# Designing a nanobody against a TusA family sulfurtransferase

The target is a sulfurtransferase TusA family protein from Glaesserella sp.

Target sequence: MEYQLDLSDYRCPLPVLMTKRALHSLMPGERLSVIVRHDVSLNDFALLCEKIGARLLQSECLNNGKWTLQFELQAVSSD

Starting nanobody, numbered sequentially along its chain: QVQLQESGGGLVQAGGSLRLSCTVSGRTLNIVFEGWFRQAAGKGREFVAAMDTLTGSIYHTDSVKGRFTISKDSAKNTMYLQMNSLKPEDTAVYYCAHFTLFEQSSYLEFVLNWGQGTQVTVSS

Co-folded model of the target and the binder:
């Protein structure tokens, strides 16, 4: 299942926090595409992925000064 | 029919304190964040503080860290913003807001419910 979420009206820190909460709503293997302002820190999204077990699959610049970021929630590692 | 109502704004001298309240009427479900925004004259609405309703984690914008404290009284269904060491640049209309997460088909949406706003004016 793939979900979409438009966060382009929000400024830091909200896009990262809202992405975190949206990813927590997903099942492992599901994907989330978010639209954000071009001035977000992609490093903050990379760190989020490491902490929650998601992978940033793609980032794409849109013509209107926004980015599309695609995430996939990874399966929980067995320990 | 969710309604948010701010109170506690007013005029205060620099260095002073105010406590804003946000009361909720109506039934609310799936609230993700409860928070405060502000809008100074001629500027856009900016984030001030929020509380994650699941974890209790609190977030502040850098310009208010150490001076403003967000809290909630669940028995009264009331959120507060304690503002200390106020500066003239804190002058703005303050809004409380709730963020609600909904899934509609393959789309997720954060729905913001806004209060009417309360004026805070800090004189020098």
């Amino acid at each position: 299942m793939e979900y979409q979420l438009d966060l382009s009206d929000y400024r830091c820190p909200l896009p990262v926090l809202m992405t975190k909460r949206a990813l927590h709503s997903l099942m492992p293997g599901e994907r989330l595409s978010v639209i954000v302002r071009h001035d977000v820190s992609l490093n903050d999204f990379a760190l989020l992925c490491e902490k929650i077990g998601a992978r940033l699959l793609q980032s794409e610049c849109l013509n209107n000064g926004k980015w599309t970021l695609q995430f996939e929630l990874q399966a929980v590692s067995s320990d | 029919q969710v309604q948010l109502q701010e109170s506690g704004g007013g005029l205060v001298q620099a260095g002073g304190s105010l406590r804003l309240s946000c009361t909720v009427s109506g039934r609310t479900l799936n609230i993700v964040f409860e928070g405060w925004f502000r809008q100074a004259a001629g500027k856009g609405r900016e984030f001030v503080a929020a509380m994650d309703t699941l974890t209790g984690s609190i977030y502040h914008t850098d310009s208010v860290k150490g001076r403003f404290t967000i809290s909630k009284d669940s028995a009264k269904n009331t959120m507060y913003l304690q503002m200390n060491s106020l500066k003239p640049e804190d002058t703005a209309v303050y809004y409380c807001a709730h963020f609600t997460l909904f899934e509609q088909s393959s789309y997720l949406e954060f729905v913001l419910n806004w209060g009417q706003g309360t004026q805070v004016t800090v004189s020098s």

All structures and binding effects here come from computation rather than measurement.

## Design 1

Problem: Does the binder gain or lose predicted affinity with Thr55Asp and Ser106Arg?

Solution: It gains, and this design becomes the parent. In CDR2, Thr55 had no steady contact, whereas Asp55 forms a salt bridge with target Lys20. Neighbouring Leu54 also picks up target His24. In CDR3, Arg106 keeps serine's backbone hydrogen bond to target Gln4. The new charge pair is a plausible cause, though neither edit is tested alone.

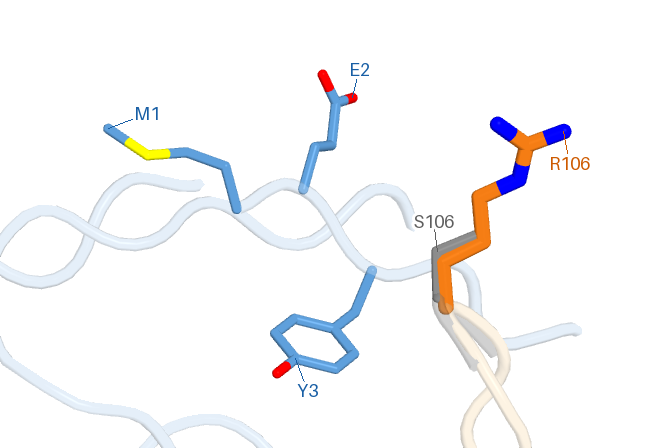
Ser106Arg near target Met1, Glu2 and Tyr3, with the old side chain gray, the new one orange and target residues blue. Only one of the repeated predictions is pictured each time, with dashes for its possible hydrogen bonds; the discussion ignores those that don't recur across predictions.

## Design 2

Problem: Assume Asp55Lys and Glu103Leu are introduced. Is binding predicted to drop?

Solution: Yes, so the parent stays. Lys55 gives up the salt bridge and puts a positive charge near target Lys20. In CDR3, Leu103 still lies against target Tyr3 but cannot hydrogen-bond to it as glutamate does. Binder Leu54 also loses target Arg21. Any of these losses could contribute.

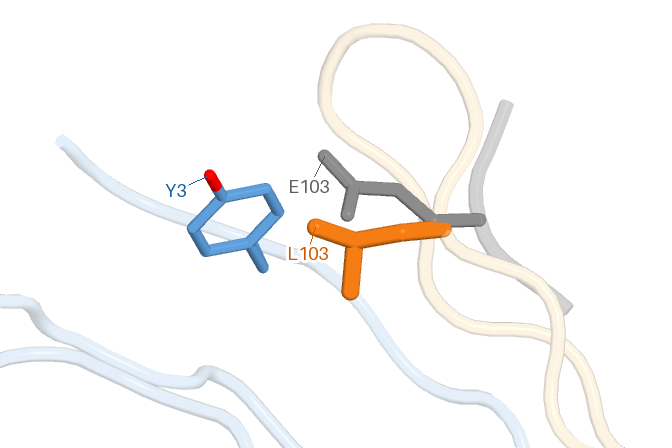
Glu103Leu beside target Tyr3.

## Design 3

Problem: Can Leu112Phe be regarded as beneficial for engaging the target?

Solution: No, it is predicted to be inconsequential and is not kept. The larger CDR3 side chain retains target Tyr10 and reaches Met18. However, binder Phe33 loses Met18 and binder Leu54 loses target Arg21, which may cancel the gain.

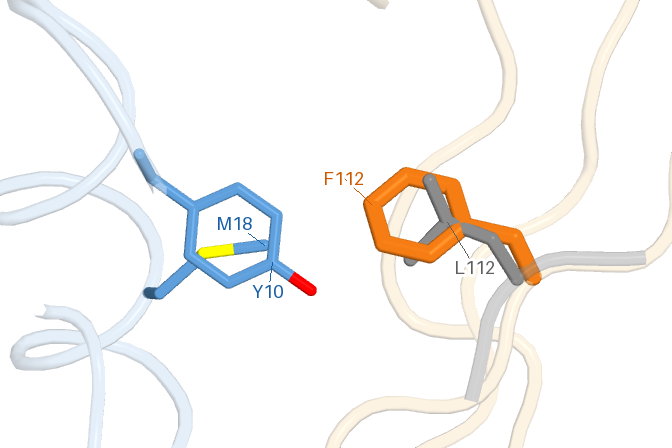
Leu112Phe with target Tyr10 and Met18.

## Design 4

Problem: How would binding shift with Leu54Gly, Asp55Asn, Leu101Ile and Phe110Arg?

Solution: It would likely weaken sharply, and the parent stays. The complex cannot be modelled reliably, so only the old contacts offer clues. Gly54 removes the side chain lying against target Arg21 and His24, and Asn55 removes the charge facing Lys20. In CDR3, Ile101 reshapes a lightly touching residue, while Arg110 brings charge to hydrophobic target Leu5, Leu7 and Met18. No single edit can be blamed.

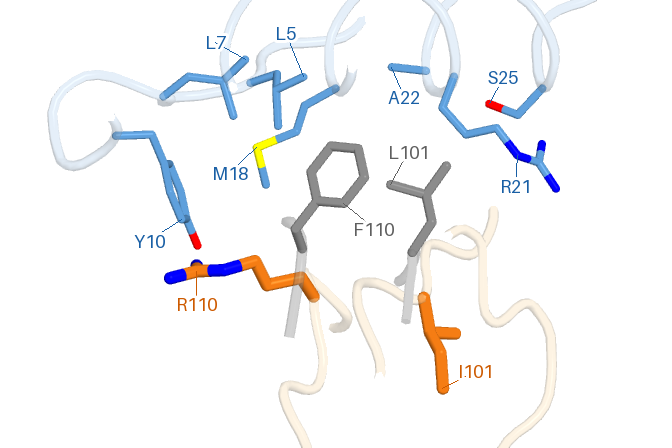
Phe110Arg and Leu101Ile laid onto the parent's pose, near target Leu5, Leu7, Met18 and Ala22.

## Design 5

Problem: Predict the direction in which Ile31Leu, Asp52Gly, Leu108Val and Leu112Arg shift affinity.

Solution: Steeply downward, by prediction, so the edits are dropped. No dependable binding position emerges. Ile31 in CDR1 only grazes target Arg21, but Asp52 in CDR2 forms a salt bridge with it that glycine cannot. Val108 shortens the CDR3 side chain resting on target Tyr3 and Leu5, and Arg112 replaces a nonpolar contact to Tyr10 with a charged group. Several costs may add up.

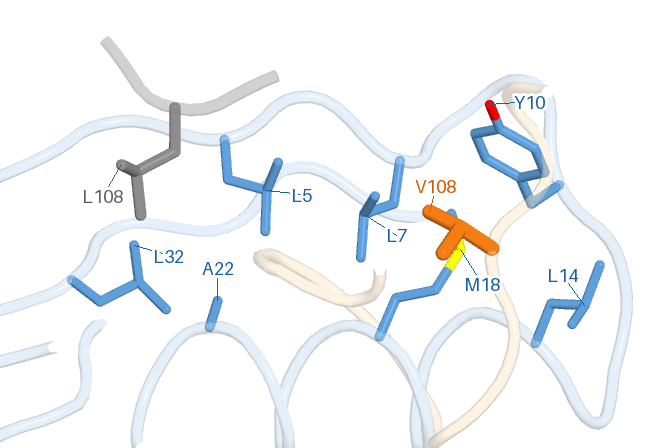
Leu108Val laid onto the parent's pose, near target Leu5, Met18, Ala22 and Leu32.

## Design 6

Problem: Would a variant with Val32Pro, Phe33Trp, Tyr59Val and Leu101Phe be preferred over the parent?

Solution: No, the parent is predicted to bind far better, and the variant's placement is uncertain. In the parent's CDR1, Val32 touches target Arg21, and Phe33 covers Leu17, Met18 and Arg21. Proline constrains the backbone, and the bulkier Trp33 and Phe101 may crowd this target helix. Val59 in CDR2 may also fall short of target Leu17, which tyrosine reaches.

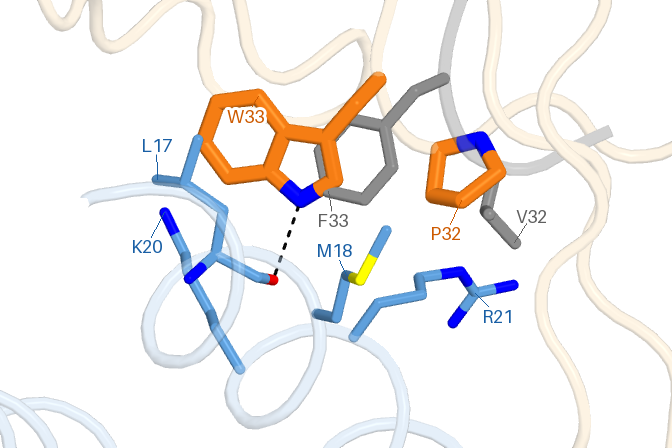
Phe33Trp and Val32Pro near target Leu17, Met18, Lys20 and Arg21.

## Design 7

Problem: Does the binder gain or lose predicted affinity with Leu54Phe and Leu108Ile?

Solution: It loses, and the parent stays. Leu54 rests on target Arg21 and His24, while Phe54 only brushes Arg21. Ile108 retains target Tyr3, Leu5 and the backbone bond to Gln4, and adds Ala22, but binder Leu112 loses target Tyr10. The lost packing may outweigh the addition.

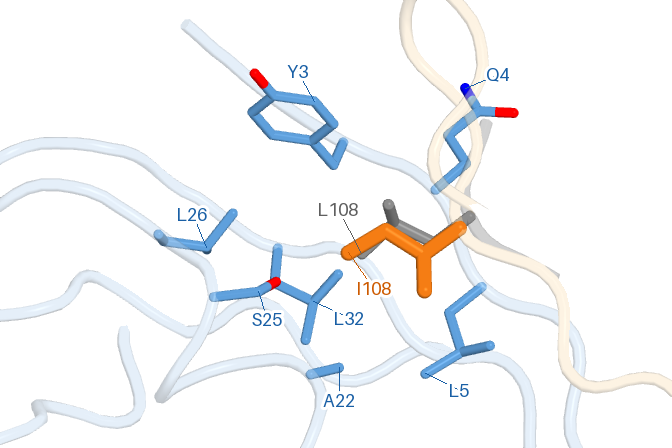
Leu108Ile among target Tyr3, Gln4, Leu5 and Ala22.

## Design 8

Problem: Assume Thr53Ile, Leu54Phe, Ser105Gly and Tyr107Arg are introduced. Is binding predicted to drop?

Solution: No, it is predicted to rise, and all four edits enter the new parent. This time Phe54 settles against target Arg21, though without His24. Ile53 loses threonine's faint contact with Arg21. In CDR3, Gly105 grazes target Tyr3 as serine did, and Arg107 touches Gln4 less than tyrosine did. The contacts do not explain the gain, but Phe54's fit seems to depend on context.

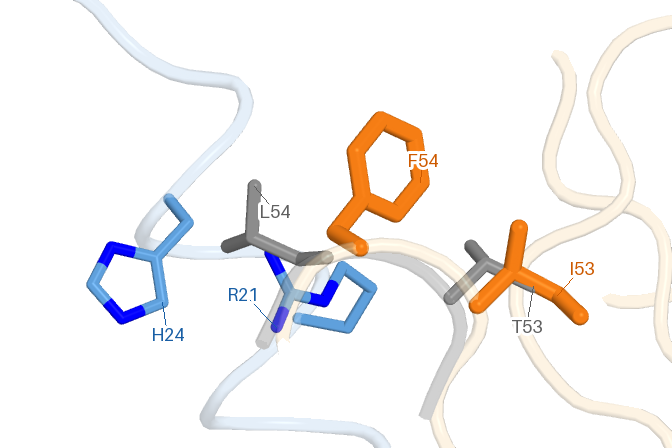
Leu54Phe and Thr53Ile near target Arg21 and His24.

## Design 9

Problem: Can Phe54Arg, Leu101Gly, Gly105Tyr and Arg106Gly together be regarded as beneficial?

Solution: No, they are predicted to be highly detrimental and are discarded. With no trustworthy model of the complex, the causes are guesses. Arg54 may repel target Arg21, and Tyr105 adds bulk near Tyr3. The glycines remove Leu101's light contact with target Arg21, Ala22 and Ser25, and Arg106's packing against Met1 and Tyr3.

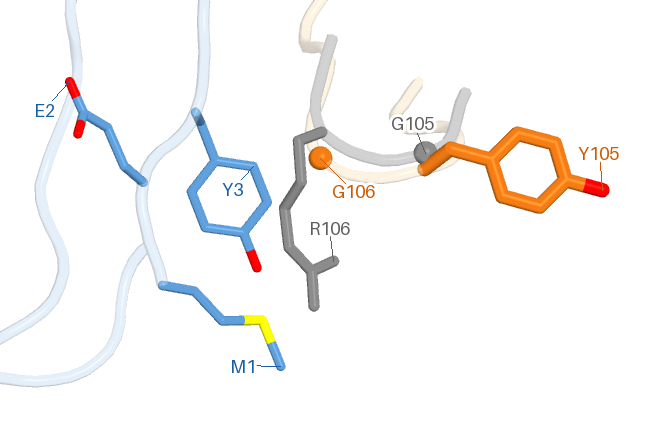
Arg106Gly and Gly105Tyr near target Met1, Glu2 and Tyr3.

## Design 10

Problem: How would binding shift with Glu103Arg and Leu108Ile?

Solution: It would probably not shift, so the parent stays. Arg103 keeps glutamate's packing against target Tyr3 and adds hydrogen bonds to it and to the Ser25 backbone. Ile108 adds target Leu5. Elsewhere, binder Asp52 pairs with target Lys20 and binder Leu101 meets Arg21. Extra contacts do not guarantee a better prediction.

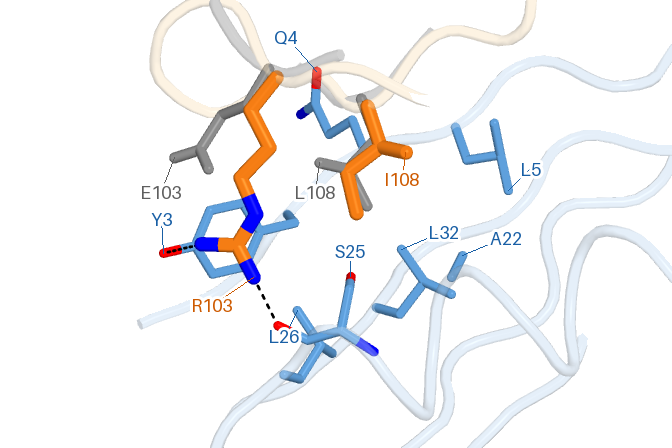
Leu108Ile and Glu103Arg near target Tyr3, Leu5, Ala22 and Ser25.

## Design 11

Problem: Predict the direction in which Glu103Ile shifts affinity.

Solution: Neither direction; affinity is likely unchanged, and Glu103 stays. Isoleucine lies against target Tyr3 just as glutamate does, so charge seems dispensable here. In hindsight, this points to Asp55Lys as the likelier problem in Design 2.

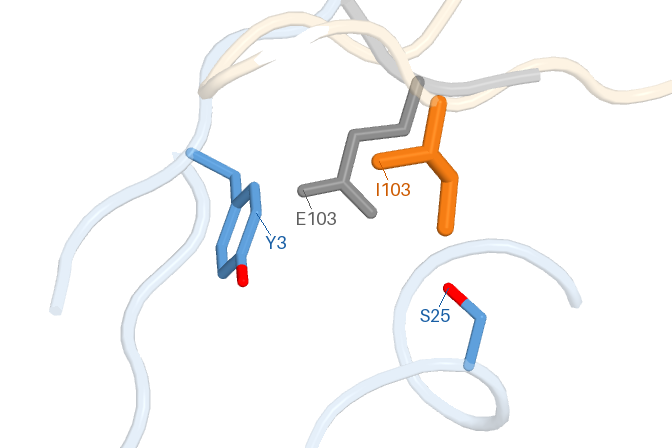
Glu103Ile near target Tyr3 and Ser25.

## Design 12

Problem: Would the Leu108Ile variant be preferred over the parent?

Solution: No, neither is predicted to bind better, and Leu108 stays. Both side chains touch target Tyr3 and Ala22, with the backbone bonded to Gln4. Isoleucine adds Leu5, and binder Asp52 and Leu101 gain the same contacts as in Design 10. In this parent, either hydrophobic shape appears to serve.

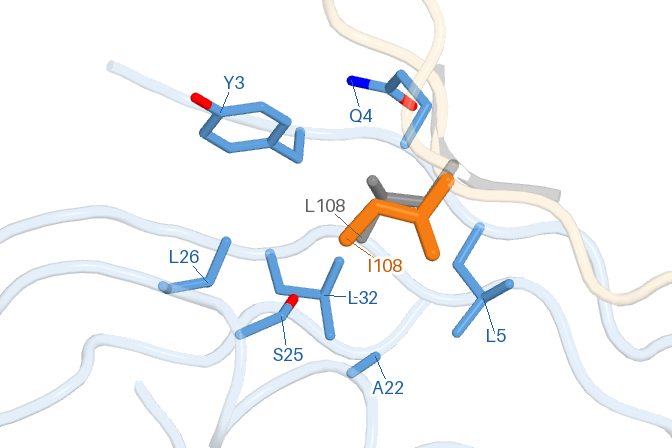
Leu108Ile among target Tyr3, Gln4, Leu5 and Ala22.

## Design 13

Problem: Does the Leu101Ser variant gain or lose predicted affinity?

Solution: It loses a great deal and is set aside. Leu101 only skims target Arg21, Ala22 and Ser25, and serine makes no lasting contact. Binder Ser57 gains a hydrogen bond to target Lys20, while binder Leu112 loses Tyr10. The drop is large for such light contacts, so leucine may also support the shape of CDR3.

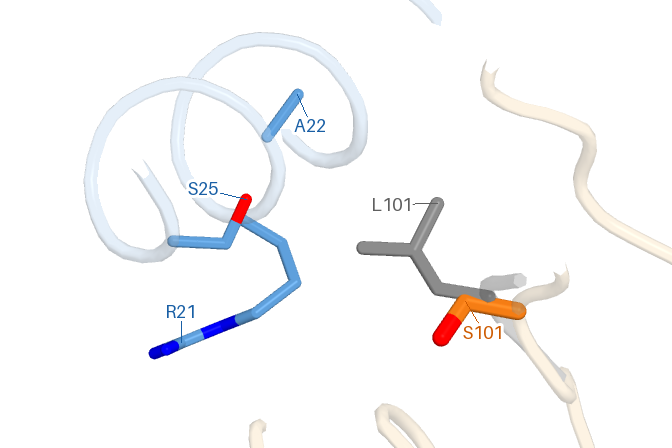
Leu101Ser near target Arg21, Ala22 and Ser25.

## Design 14

Problem: Assume Phe99Met and Leu112Ile are introduced. Is binding predicted to drop?

Solution: No, it is predicted to stay level, and the parent is retained. In CDR3, Phe99 sits against target Leu14 and Met18, whereas Met99 only brushes Met18. Ile112 likewise loosens the contact with target Tyr10. Both replacements remain hydrophobic, which may be why the thinner packing is tolerated.

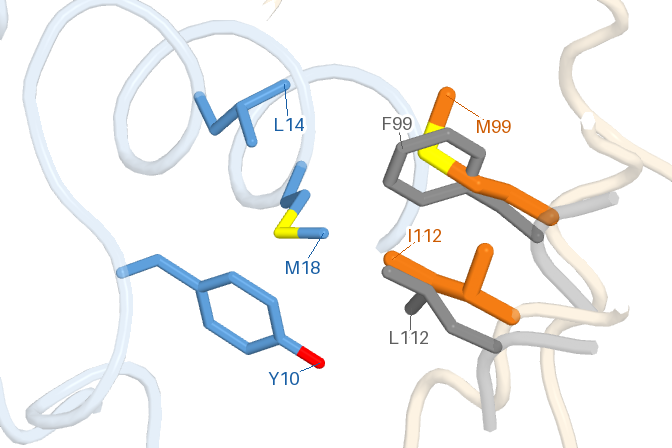
Phe99Met and Leu112Ile near target Tyr10, Leu14 and Met18.

## Design 15

Problem: Can Leu112Phe be regarded as beneficial in the current parent?

Solution: Yes, it is predicted to help and is carried forward. As in Design 3, the ring keeps target Tyr10 and extends to Met18. This time no contacts are lost elsewhere, and binder Asp52 gains a salt bridge with target Lys20. The edit's value appears to depend on the rest of the binder.

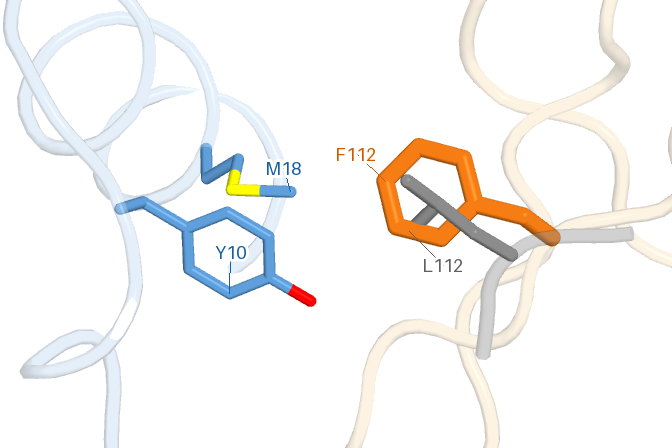
Leu112Phe with target Tyr10 and Met18.

## Design 16

Problem: How would binding shift if the binder took on Phe33Ala?

Solution: It would probably strengthen, and this design becomes the parent. Phe33 lies against target Leu17 and Arg21, while alanine hardly reaches Leu17. Yet CDR2 gains contacts: Asp52 meets target Leu17, Ser57 hydrogen-bonds to Lys20, and Tyr59 reaches Pro13. Removing the ring may let this loop sit closer, outweighing the loss of Asp55's salt bridge to target Arg21 and Leu108's contact with target Leu5.

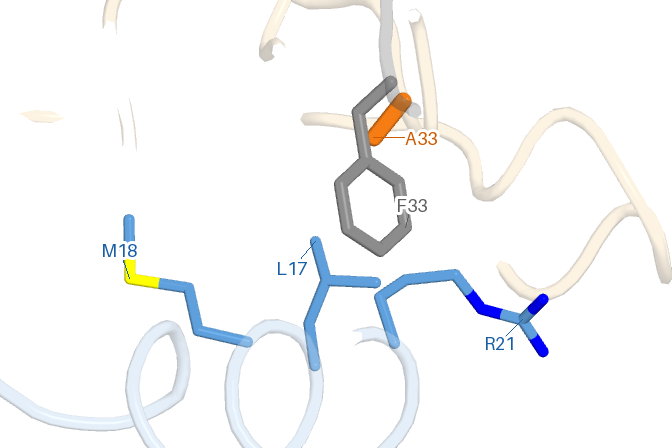
Phe33Ala near target Leu17, Met18 and Arg21.

## Design 17

Problem: Predict the direction in which Arg106Gly shifts affinity.

Solution: Neither direction; affinity is likely unchanged, and Arg106 stays. The hydrogen bond to target Gln4 joins the two backbones, so glycine makes it too. Binder Leu108 regains target Leu5, while binder Glu103 loses its hydrogen bond to Tyr3. The arginine side chain seems to add little here.

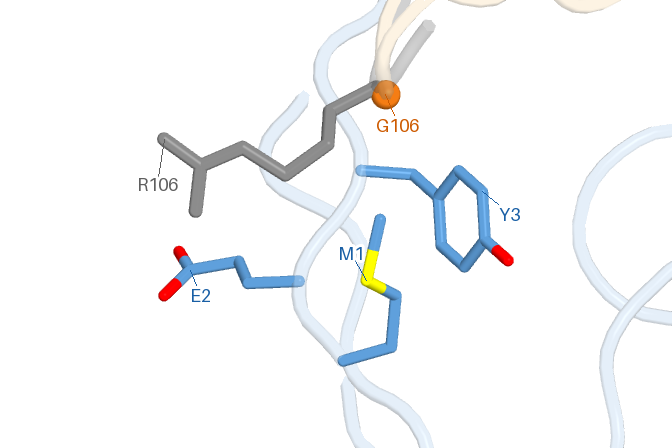
Arg106Gly near target Met1, Glu2 and Tyr3.

## Design 18

Problem: Would a variant with Asp55Glu, Arg106Phe, Arg107Tyr and Glu109Phe be preferred over the parent?

Solution: No, the parent is predicted to bind far better. Glu55 preserves the salt bridge to target Lys20. In CDR3, Phe106 keeps its backbone bond and adds target Met1, Tyr107 sits more firmly against Gln4, and Phe109 grazes Leu5 as glutamate did. However, binder Asp52, Phe54 and Phe99 lose their packing against target Leu17, Arg21 and Met18, respectively. Contacts at the edge may come at the expense of those along the helix.

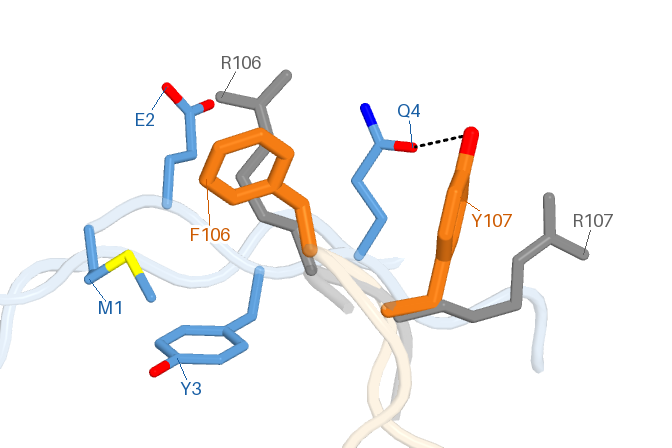
Arg106Phe and Arg107Tyr near target Met1, Glu2, Tyr3 and Gln4.

## The best design

Design 16 is the best overall, with a confidently modelled interface and far better predicted binding than the start. It carries Phe33Ala, Thr53Ile, Leu54Phe, Thr55Asp, Ser105Gly, Ser106Arg, Tyr107Arg and Leu112Phe.

Final sequence: QVQLQESGGGLVQAGGSLRLSCTVSGRTLNIVAEGWFRQAAGKGREFVAAMDIFDGSIYHTDSVKGRFTISKDSAKNTMYLQMNSLKPEDTAVYYCAHFTLFEQGRRLEFVFNWGQGTQVTVSS

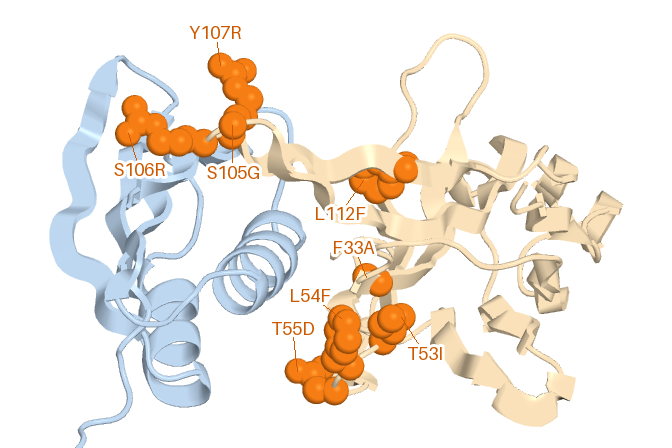
The final complex, with the target pale blue, the binder pale orange and side chains that differ from the start as orange spheres.

## What this target wants

The predictions favor hydrophobic cover for the target's nonpolar surface. Framework Phe37 and Phe47 meet target Leu14, while CDR3 Phe99, Phe110 and Phe112 surround Met18 and extend to Leu5, Leu7 and Tyr10. Target Lys20 and Arg21 suit an acidic CDR2, with aspartates at 52 and 55, hydrogen bonds from Ser57 and Tyr59, and Phe54 against Arg21. At the target's first strand, binder positions 106 and 108 pair with the Gln4 backbone, and 108 accepts leucine or isoleucine.

The predictions also favor keeping binder Leu101 and making position 33 small, while 103 and 106 tolerate varied side chains. The clearest thing to avoid is shrinking Leu101 to serine. Positive charge at binder positions 54, 55, 110 or 112, and several new aromatics across 106 to 109, also look unfavorable, though that evidence comes only from combined edits.